# Nanobody design against a DUF3253 domain-containing protein

The target is a DUF3253 domain-containing protein from Hoeflea: MTILDLLSKAGPGKSISPSDAARALAGSDERQWSRLMKPLRQVAIEMARAGEIEIRRKGKTVDPGDFRGVYRLALPGIPPADARP

Starting nanobody, numbered sequentially along the chain: QVKLQESGGGLVQPGGSLRLSCASSVPLSSINLMGWYRQAPGKQRELVAGILRRGISYYADSVKGRFTISRDDAKNTVFLQMNSLTTEDTAVYYCNARAEESGRVQYYWGQGTQVTVSS

This is the structural model for those sequences.
Amino acid sequence: MTILDLLSKAGPGKSISPSDAARALAGSDERQWSRLMKPLRQVAIEMARAGEIEIRRKGKTVDPGDFRGVYRLALPGIPPADARP
Amino acid sequence: QVKLQESGGGLVQPGGSLRLSCASSVPLSSINLMGWYRQAPGKQRELVAGILRRGISYYADSVKGRFTISRDDAKNTVFLQMNSLTTEDTAVYYCNARAEESGRVQYYWGQGTQVTVSS
């Protein structure tokens, strides 16, 4: 899966839609890229749970295990400036 | 749980190079994402580079082409090779690890290492 390749090319601070990712992977034919939407969502959830990407809605990071509706994918943001070593 | 130790900072002239190291107390295979961040006086901490467990890396636009993040799993260490340094690269550089623990991502910071680029 090349979600990370697409995000890396977009750069930190940017997000991409799942349909943009599907089109980049499968081409512009809707019949081809639409087939990727469901598996892409599952992969994105797994990657976000592992801290490798973020799932965002309306510019805010959401819980990858509990979200509905339109979402975007992004590289992880700045980690909390925690006092932990 | 995860302890990180940065090293390799120092004073360097513009155009010079430095290599930063971040040694991990645990195998890198147990860390989902390692990253370098920097903070200049009076500025917010910003991303420099990240590297995932699978080896994919990404960079801030300001360092792309000049800096390279890499990992050595045998040494439990992540590196940042910094070339073509400018005064704008002066900052404290921090290593960060993201590891999953009990279904939640935990964040671990190193102490930071000072990089000063000055003529």

All structures and effects on binding here are computed, so treat them as plausible estimates rather than measurements.

## CDR2 and the target's Leu4, Ser8 and Glu52

Trial 1 makes Ile56Trp, Tyr59Ile and Asn96Phe in the binder, and predicted affinity decreases relative to the starting design, our first parent. Ile56 rests on target Leu4, and the larger Trp also reaches target Ser8 and Leu75. However, Ile59 loses a faint contact with target Pro12, and Phe96 only grazes target Pro79, where Asn sat snugly. The binder shifts, costing Tyr37 its contact with target Ile78 and Trp109 its hydrogen bond to the target's Pro80 backbone. Extra bulk may be displacing it.

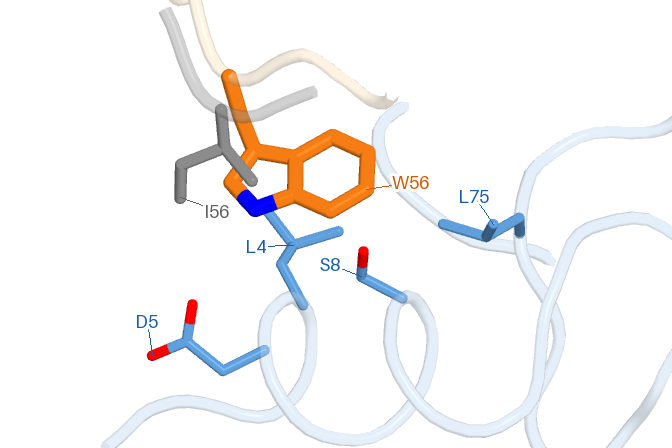
Ile56Trp near target Leu4, Asp5, Ser8 and Leu75, with the old side chain gray, the new one orange and target residues blue. Here and below, any dashes link polar atoms that lie close in one sampled model; the text goes by what most predictions agree on, which may be fewer bonds.

Trial 2 tests Tyr59Thr alone and ranks about the same, so the parent stays. Either side chain just brushes target Pro12, suggesting that the aromatic ring contributes little. Elsewhere, binder Tyr107 gains a contact with target Ala83, to no evident benefit.

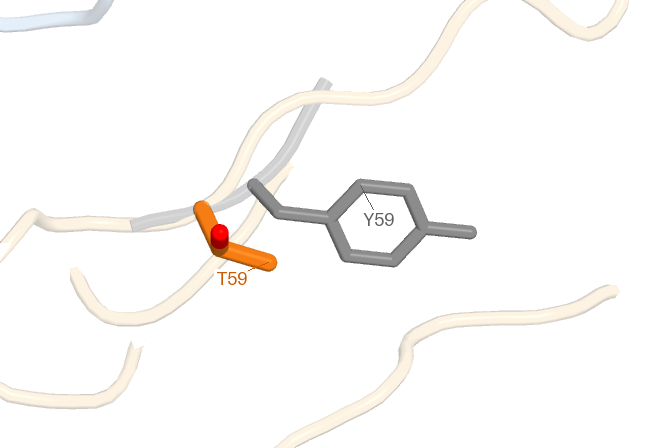
Tyr59Thr, with no target residue close enough to be drawn.

In trial 3, Ser57Thr leaves predicted affinity essentially unchanged and is not kept. This binder residue hydrogen-bonds to target Ser8 through its backbone, which Thr can do just as well.

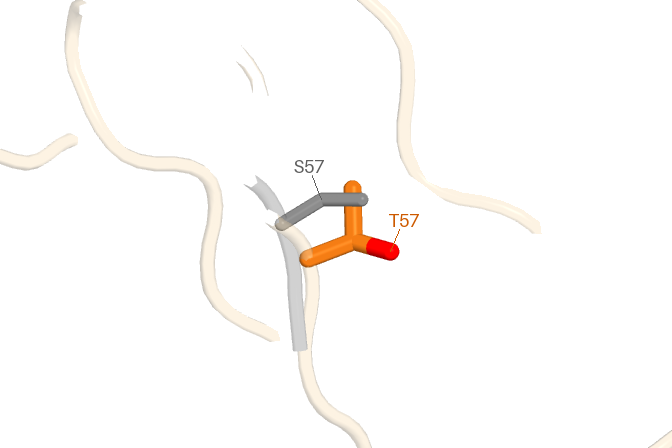
Ser57Thr, with no target residue near enough to appear.

Trial 4 combines Leu52Trp, Tyr58Ile and Tyr108Phe, and ranks far worse. In the parent, Leu52 lies against target Leu4 and Glu52, Tyr58 covers target Leu75, and Tyr108 skims target Pro85. The variant cannot be placed reliably on the target, so there are no new contacts to interpret and no single replacement to blame.

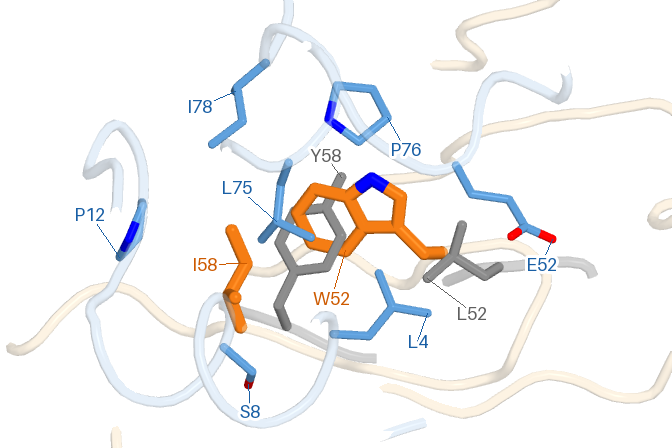
Leu52Trp and Tyr58Ile among target Leu4, Ser8, Pro12, Glu52, Leu75, Pro76 and Ile78.

For Arg54Gln, in trial 5, the predicted effect is positive. Binder Arg54 has no stable partner, whereas Gln hydrogen-bonds to target Glu52, and binder Trp109 picks up target Ala81. Arginine might seem the natural match for a glutamate, but the shorter, neutral amide apparently fits the geometry better. This design becomes the parent.

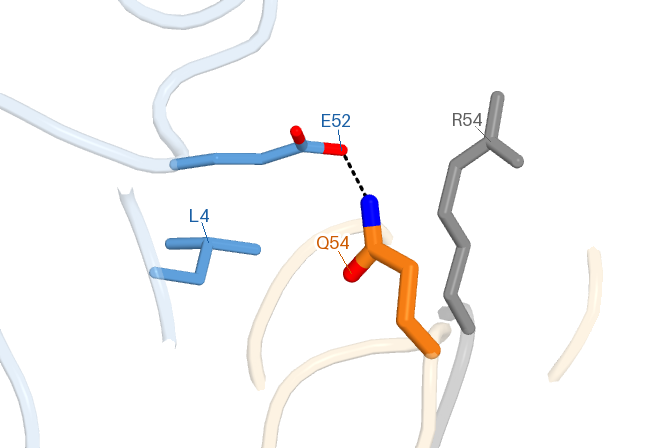
Arg54Gln beside target Leu4 and Glu52.

## CDR3 and the target's proline-rich stretch

Trial 6 introduces Arg98Leu, and predicted affinity decreases sharply. Binder Arg98 leans on target Pro76 and hydrogen-bonds to the backbone of target Gly77. With Leu, the binding arrangement becomes uncertain. Leucine offers greasy surface but lacks arginine's reach and hydrogen-bond donors, which probably both matter here.

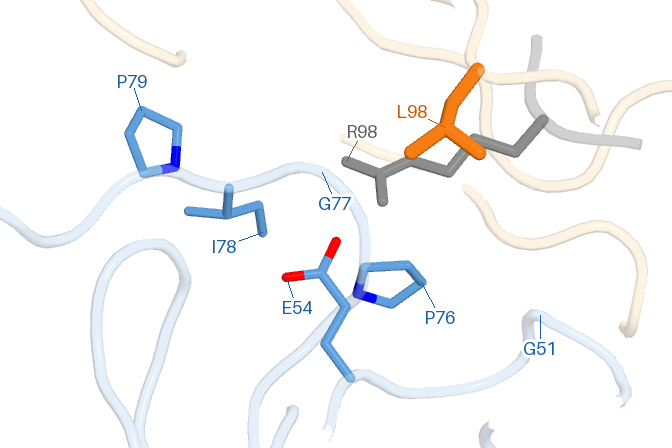
Arg98Leu with target Gly51, Glu54 and Pro76 through Pro79.

Asn96Met, the only replacement in trial 7, has a strongly negative predicted effect. Binder Asn96 sits against target Pro79, and the Met variant finds no dependable placement. A hydrophobic residue sounds suitable next to proline, but binder Tyr37, Tyr107 and Trp109 also crowd around that ring. There may be little room for a longer side chain, as Phe96 hinted earlier.

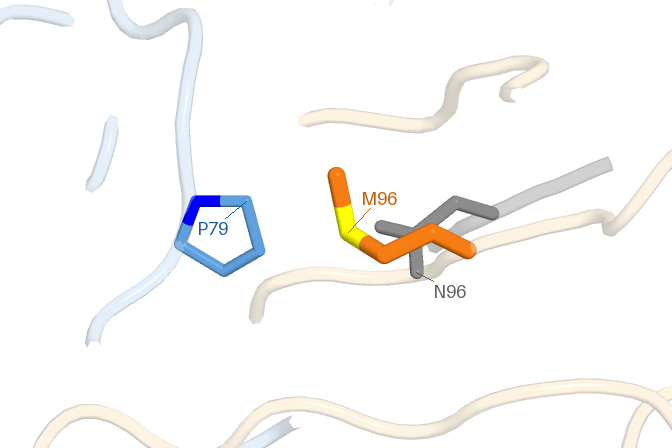
Asn96Met next to target Pro79.

Trial 8 brings together Asn32Gly, Glu100Tyr and Val105Pro, and it ranks much worse. Tyr100 lies across target Arg49, Ala50 and Gly51, where Glu made only glancing contact, and binder Arg98 gains a salt bridge to target Glu54. But Gly32 gives up Asn's hydrogen bond to the target's Ala50 backbone and most of its packing, while Pro105 loses Val's hold on target Ala50 and Gly51. Those losses seem to outweigh the gains, and proline may also distort the loop.

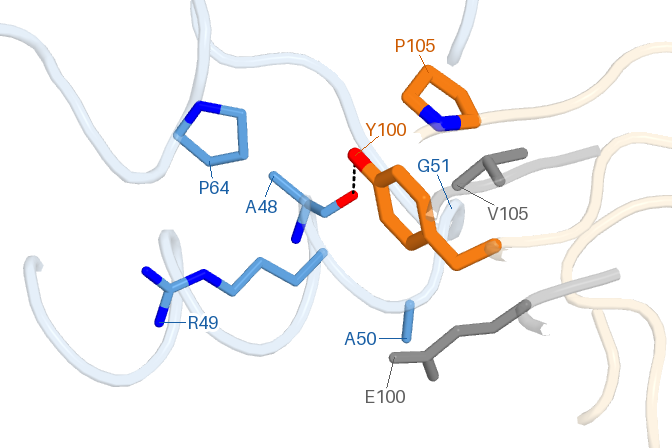
Glu100Tyr and Val105Pro near target Ala48 through Gly51 and Pro64.

With Tyr59Val and Tyr107Ile in trial 9, predicted affinity decreases steeply, and no trustworthy complex emerges. The parent's Tyr107 lies against target Pro79 and Pro80. Aromatic faces pair well with proline rings, and branched Ile cannot supply that flat surface. Since position 59 already tolerated the similarly shaped Thr, Tyr107Ile is the likelier cause, though it is not tested alone.

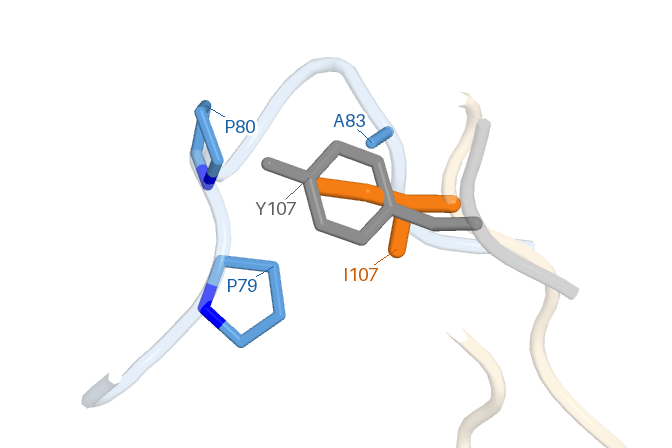
Tyr107Ile by target Pro79, Pro80 and Ala83.

Trial 10, Arg98Pro, also ranks far below the parent, with its position on the target unresolved. Proline cannot reproduce Arg's hydrogen bond to target Gly77, and it constrains the binder's backbone. What it shares with Leu98 is the loss of the long polar side chain, the simplest explanation for both results.

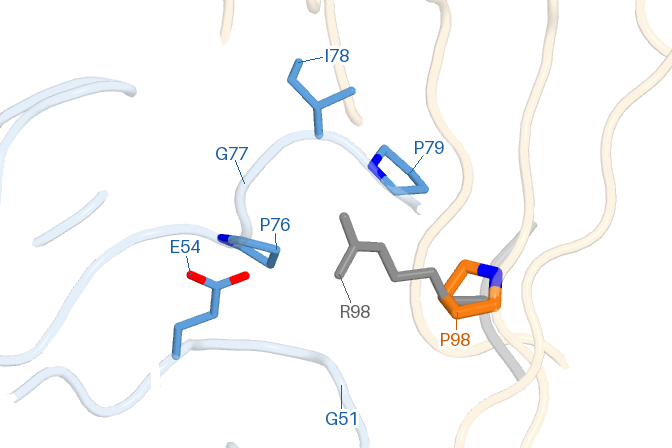
Arg98Pro laid onto the parent's pose, with target Gly51, Glu54 and Pro76 through Pro79.

## Around the target's Arg49 and Ala50

The predicted effect of trial 11, which makes Tyr59Phe, Glu100Asp and Val105Asn, is negative. Phe59 keeps the faint contact with target Pro12, while the shorter Asp100 falls away from target Arg49 and Ala50. Asn105 trades Val's packing on target Ala50 and Gly51 for a hydrogen bond to the target's Arg49 backbone. Binder Arg98 also loses target Pro76, and binder Trp109 loses target Ala81. One new hydrogen bond apparently does not repay that much packing.

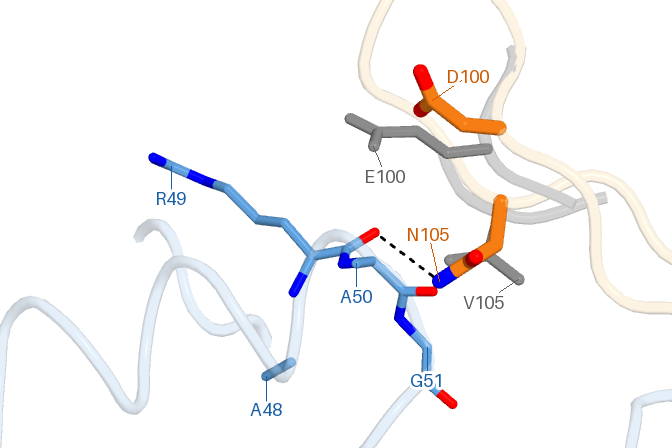
Val105Asn and Glu100Asp beside target Ala48 through Gly51.

Trial 12 pairs Asn32Tyr with Tyr59Lys and ranks worse. Tyr32 still meets target Ala50 but lacks Asn's hydrogen bond to its backbone, and Lys59 remains marginal at target Pro12. Binder Val105 and Trp109 lose target Gly51 and Ala81, respectively. Tyr32 may be giving up a polar contact without adding useful surface, although the pairing leaves that uncertain.

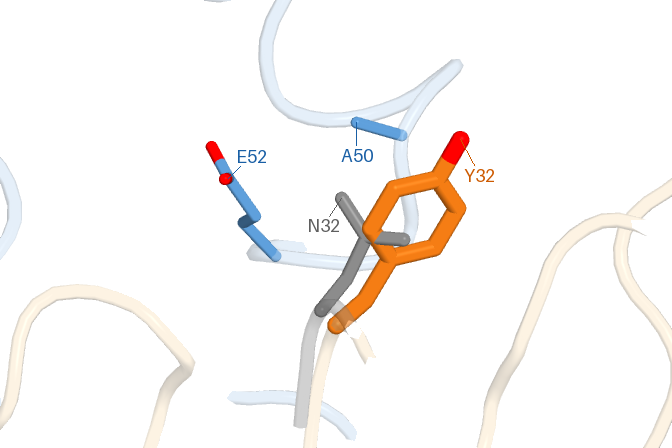
Asn32Tyr near target Ala50 and Glu52.

In trial 13, the replacements are Glu100Leu, Ser102Arg and Gln106Gly, and predicted affinity increases. The contacts do not really explain why. Leu100 grazes target Arg49 and Ala50 much as Glu did, and binder positions 102 and 106 have no lasting target contact before or after. Binder Gln54 gains target Leu4, while binder Val105 loses target Gly51. A change in CDR3's shape or charge could be responsible. All three replacements pass into the new parent.

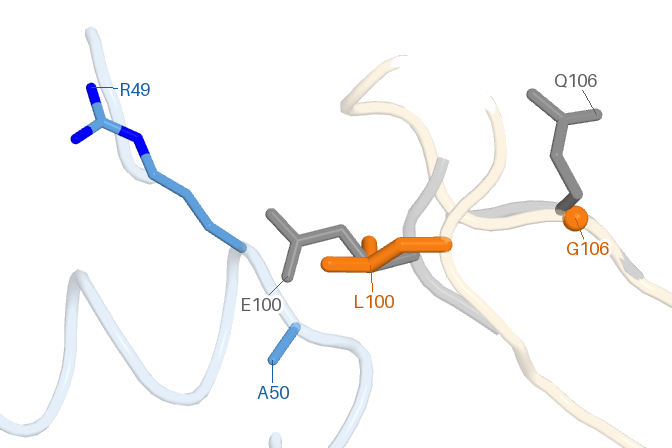
Glu100Leu and Gln106Gly with target Arg49 and Ala50.

## The binder's residues around target Pro79

Trial 14 tries Asn96Lys with Tyr107Phe, and the predicted effect is strongly negative. Both parent residues touch target Pro79, with Tyr107 extending to Pro80, and the variant has no convincing bound arrangement. Phe retains the ring, whereas Lys puts a long, charged chain where Met already fared poorly. That makes Lys96 the stronger suspect, without ruling out a role for the tyrosine hydroxyl.

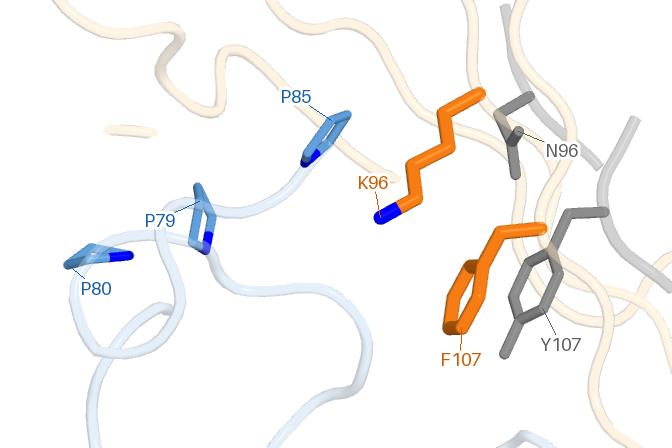
Tyr107Phe and Asn96Lys near target Pro79, Pro80 and Pro85.

Tyr59Ile, Asn96Leu and Tyr107Leu make up trial 15, which ranks far worse. Again the binder cannot be positioned with confidence. The variant changes two of the side chains that cradle target Pro79, removing an aromatic face and a small amide together. Hydrophobicity alone seems insufficient for this proline-rich stretch.

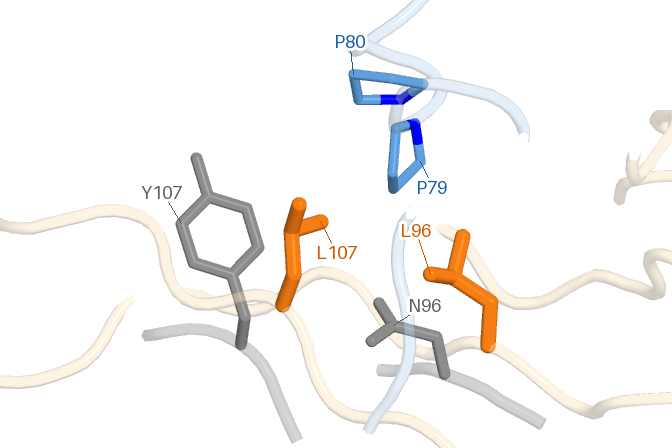
Tyr107Leu and Asn96Leu alongside target Pro79 and Pro80.

## The target's Glu52 and Leu75

Trial 16 applies Arg53Lys, Tyr59Trp and Leu100Gly, and predicted affinity decreases by a wide margin. Binder Arg53 forms a salt bridge with target Glu52, which Lys fails to keep despite having the same charge. Trp59 still only brushes target Pro12. Gly100 loses its light contact with target Arg49 and Ala50, while binder Arg102 now rests on target Arg49 and binder Gly103 makes a backbone-to-backbone hydrogen bond with it. The lost salt bridge and a rearranged CDR3 are both plausible causes.

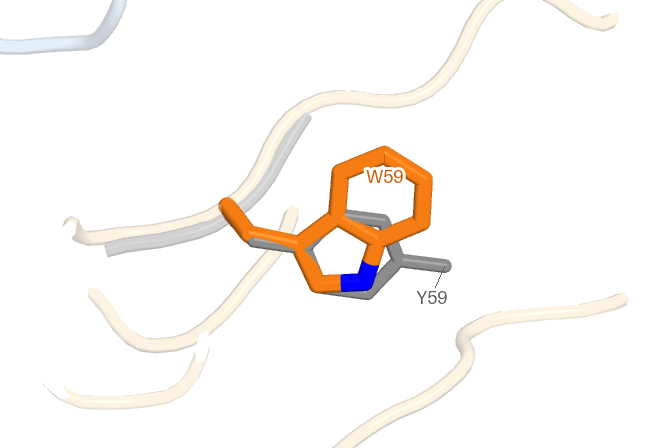
Tyr59Trp, with no target residue close enough to be shown.

In trial 17, Tyr58Arg alone ranks far worse and leaves the binding mode in doubt. Binder Tyr58 covers the hydrophobic target Leu75, a poor partner for a flexible, charged side chain. Ile58 was also part of a large drop in trial 4, so this spot may need the broad ring itself.

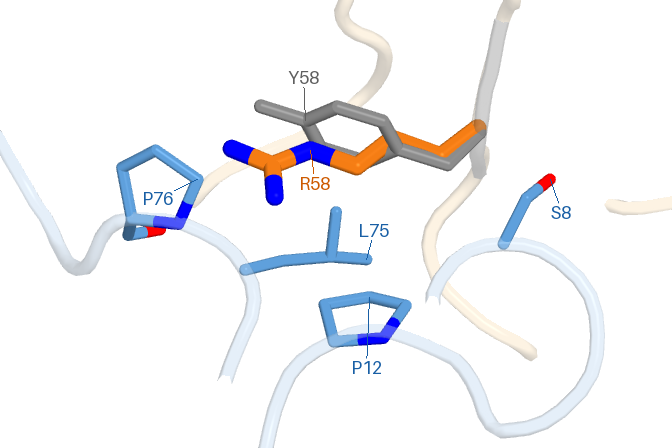
Tyr58Arg laid onto the parent's pose, near target Ser8, Pro12, Leu75 and Pro76.

Trial 18 combines Asn32His with Leu52Trp, and the predicted effect is positive, so both are kept. Binder Trp52 retains Leu's contacts with target Leu4 and Glu52, extends to target Leu75, and hydrogen-bonds to the target's Glu52 backbone. An indole suits such a site, offering a wide nonpolar face and an NH donor. His32 gives up Asn's hydrogen bond but nestles against target Ala50 and Glu52.

Elsewhere, binder Tyr58 gains target Ser8 and binder Arg98 gains target Gly51 and Pro79, while binder Leu33 loses target Pro76 and binder Gln54 loses its hydrogen bond to target Glu52. Neither replacement can take sole credit. Still, Trp52 is evidently acceptable in this setting, which casts more suspicion on Tyr58Ile in trial 4.

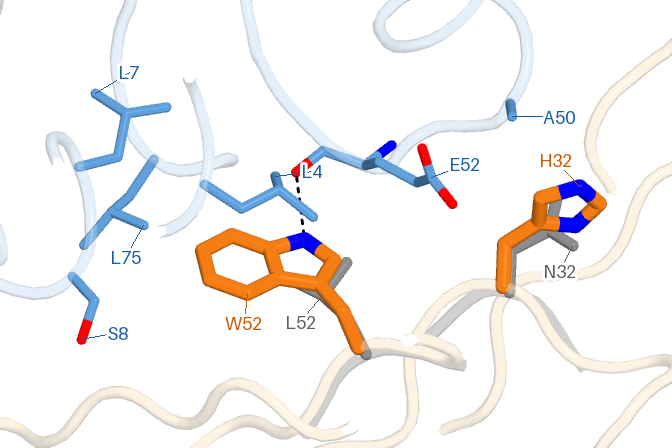
Leu52Trp and Asn32His among target Leu4, Leu7, Ser8, Ala50, Glu52 and Leu75.

## What the target wants

The best design overall comes from trial 18 and carries Asn32His, Leu52Trp, Arg54Gln, Glu100Leu, Ser102Arg and Gln106Gly. It ranks far better than the starting nanobody, and its interface is predicted with confidence.

Final sequence: QVKLQESGGGLVQPGGSLRLSCASSVPLSSIHLMGWYRQAPGKQRELVAGIWRQGISYYADSVKGRFTISRDDAKNTVFLQMNSLTTEDTAVYYCNARALERGRVGYYWGQGTQVTVSS

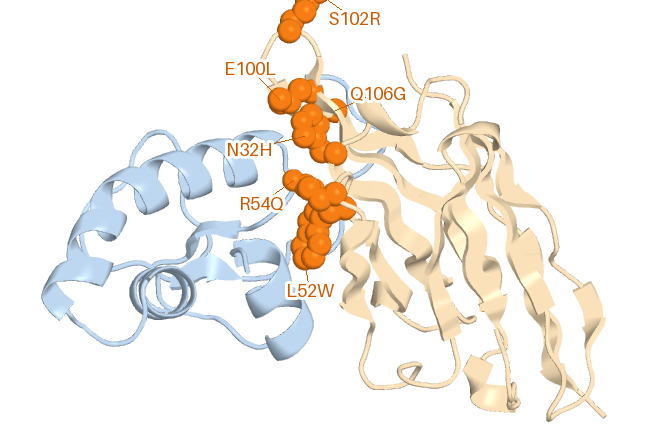
The whole final complex, with the target pale blue, the binder pale orange and side chains that differ from the start as orange spheres.

The predictions favor an aromatic cradle for the target's Ile78 to Ala81, built from binder Tyr37, Tyr107 and Trp109, with compact Asn96 beside them. They also favor Arg at binder position 98, which lies along the target's prolines and hydrogen-bonds to its Gly51 and Gly77 backbones.

Over target Leu4, Ser8 and Leu75, the preferred binder surface uses the broad rings of Trp52 and Tyr58, supported by Gln54, Ile56 and the backbone of residue 57. Around target Ala50, the best design uses close packing from binder His32, Leu100 and Val105, though their separate contributions are unknown.

The predictions argue most clearly against lengthening binder residue 96, shortening Arg98 or putting a charge at 58. On evidence from combined replacements, they also discourage changing binder Arg53, Val105 or Tyr107. Binder positions 57 and 59 accept threonine, but with no predicted gain.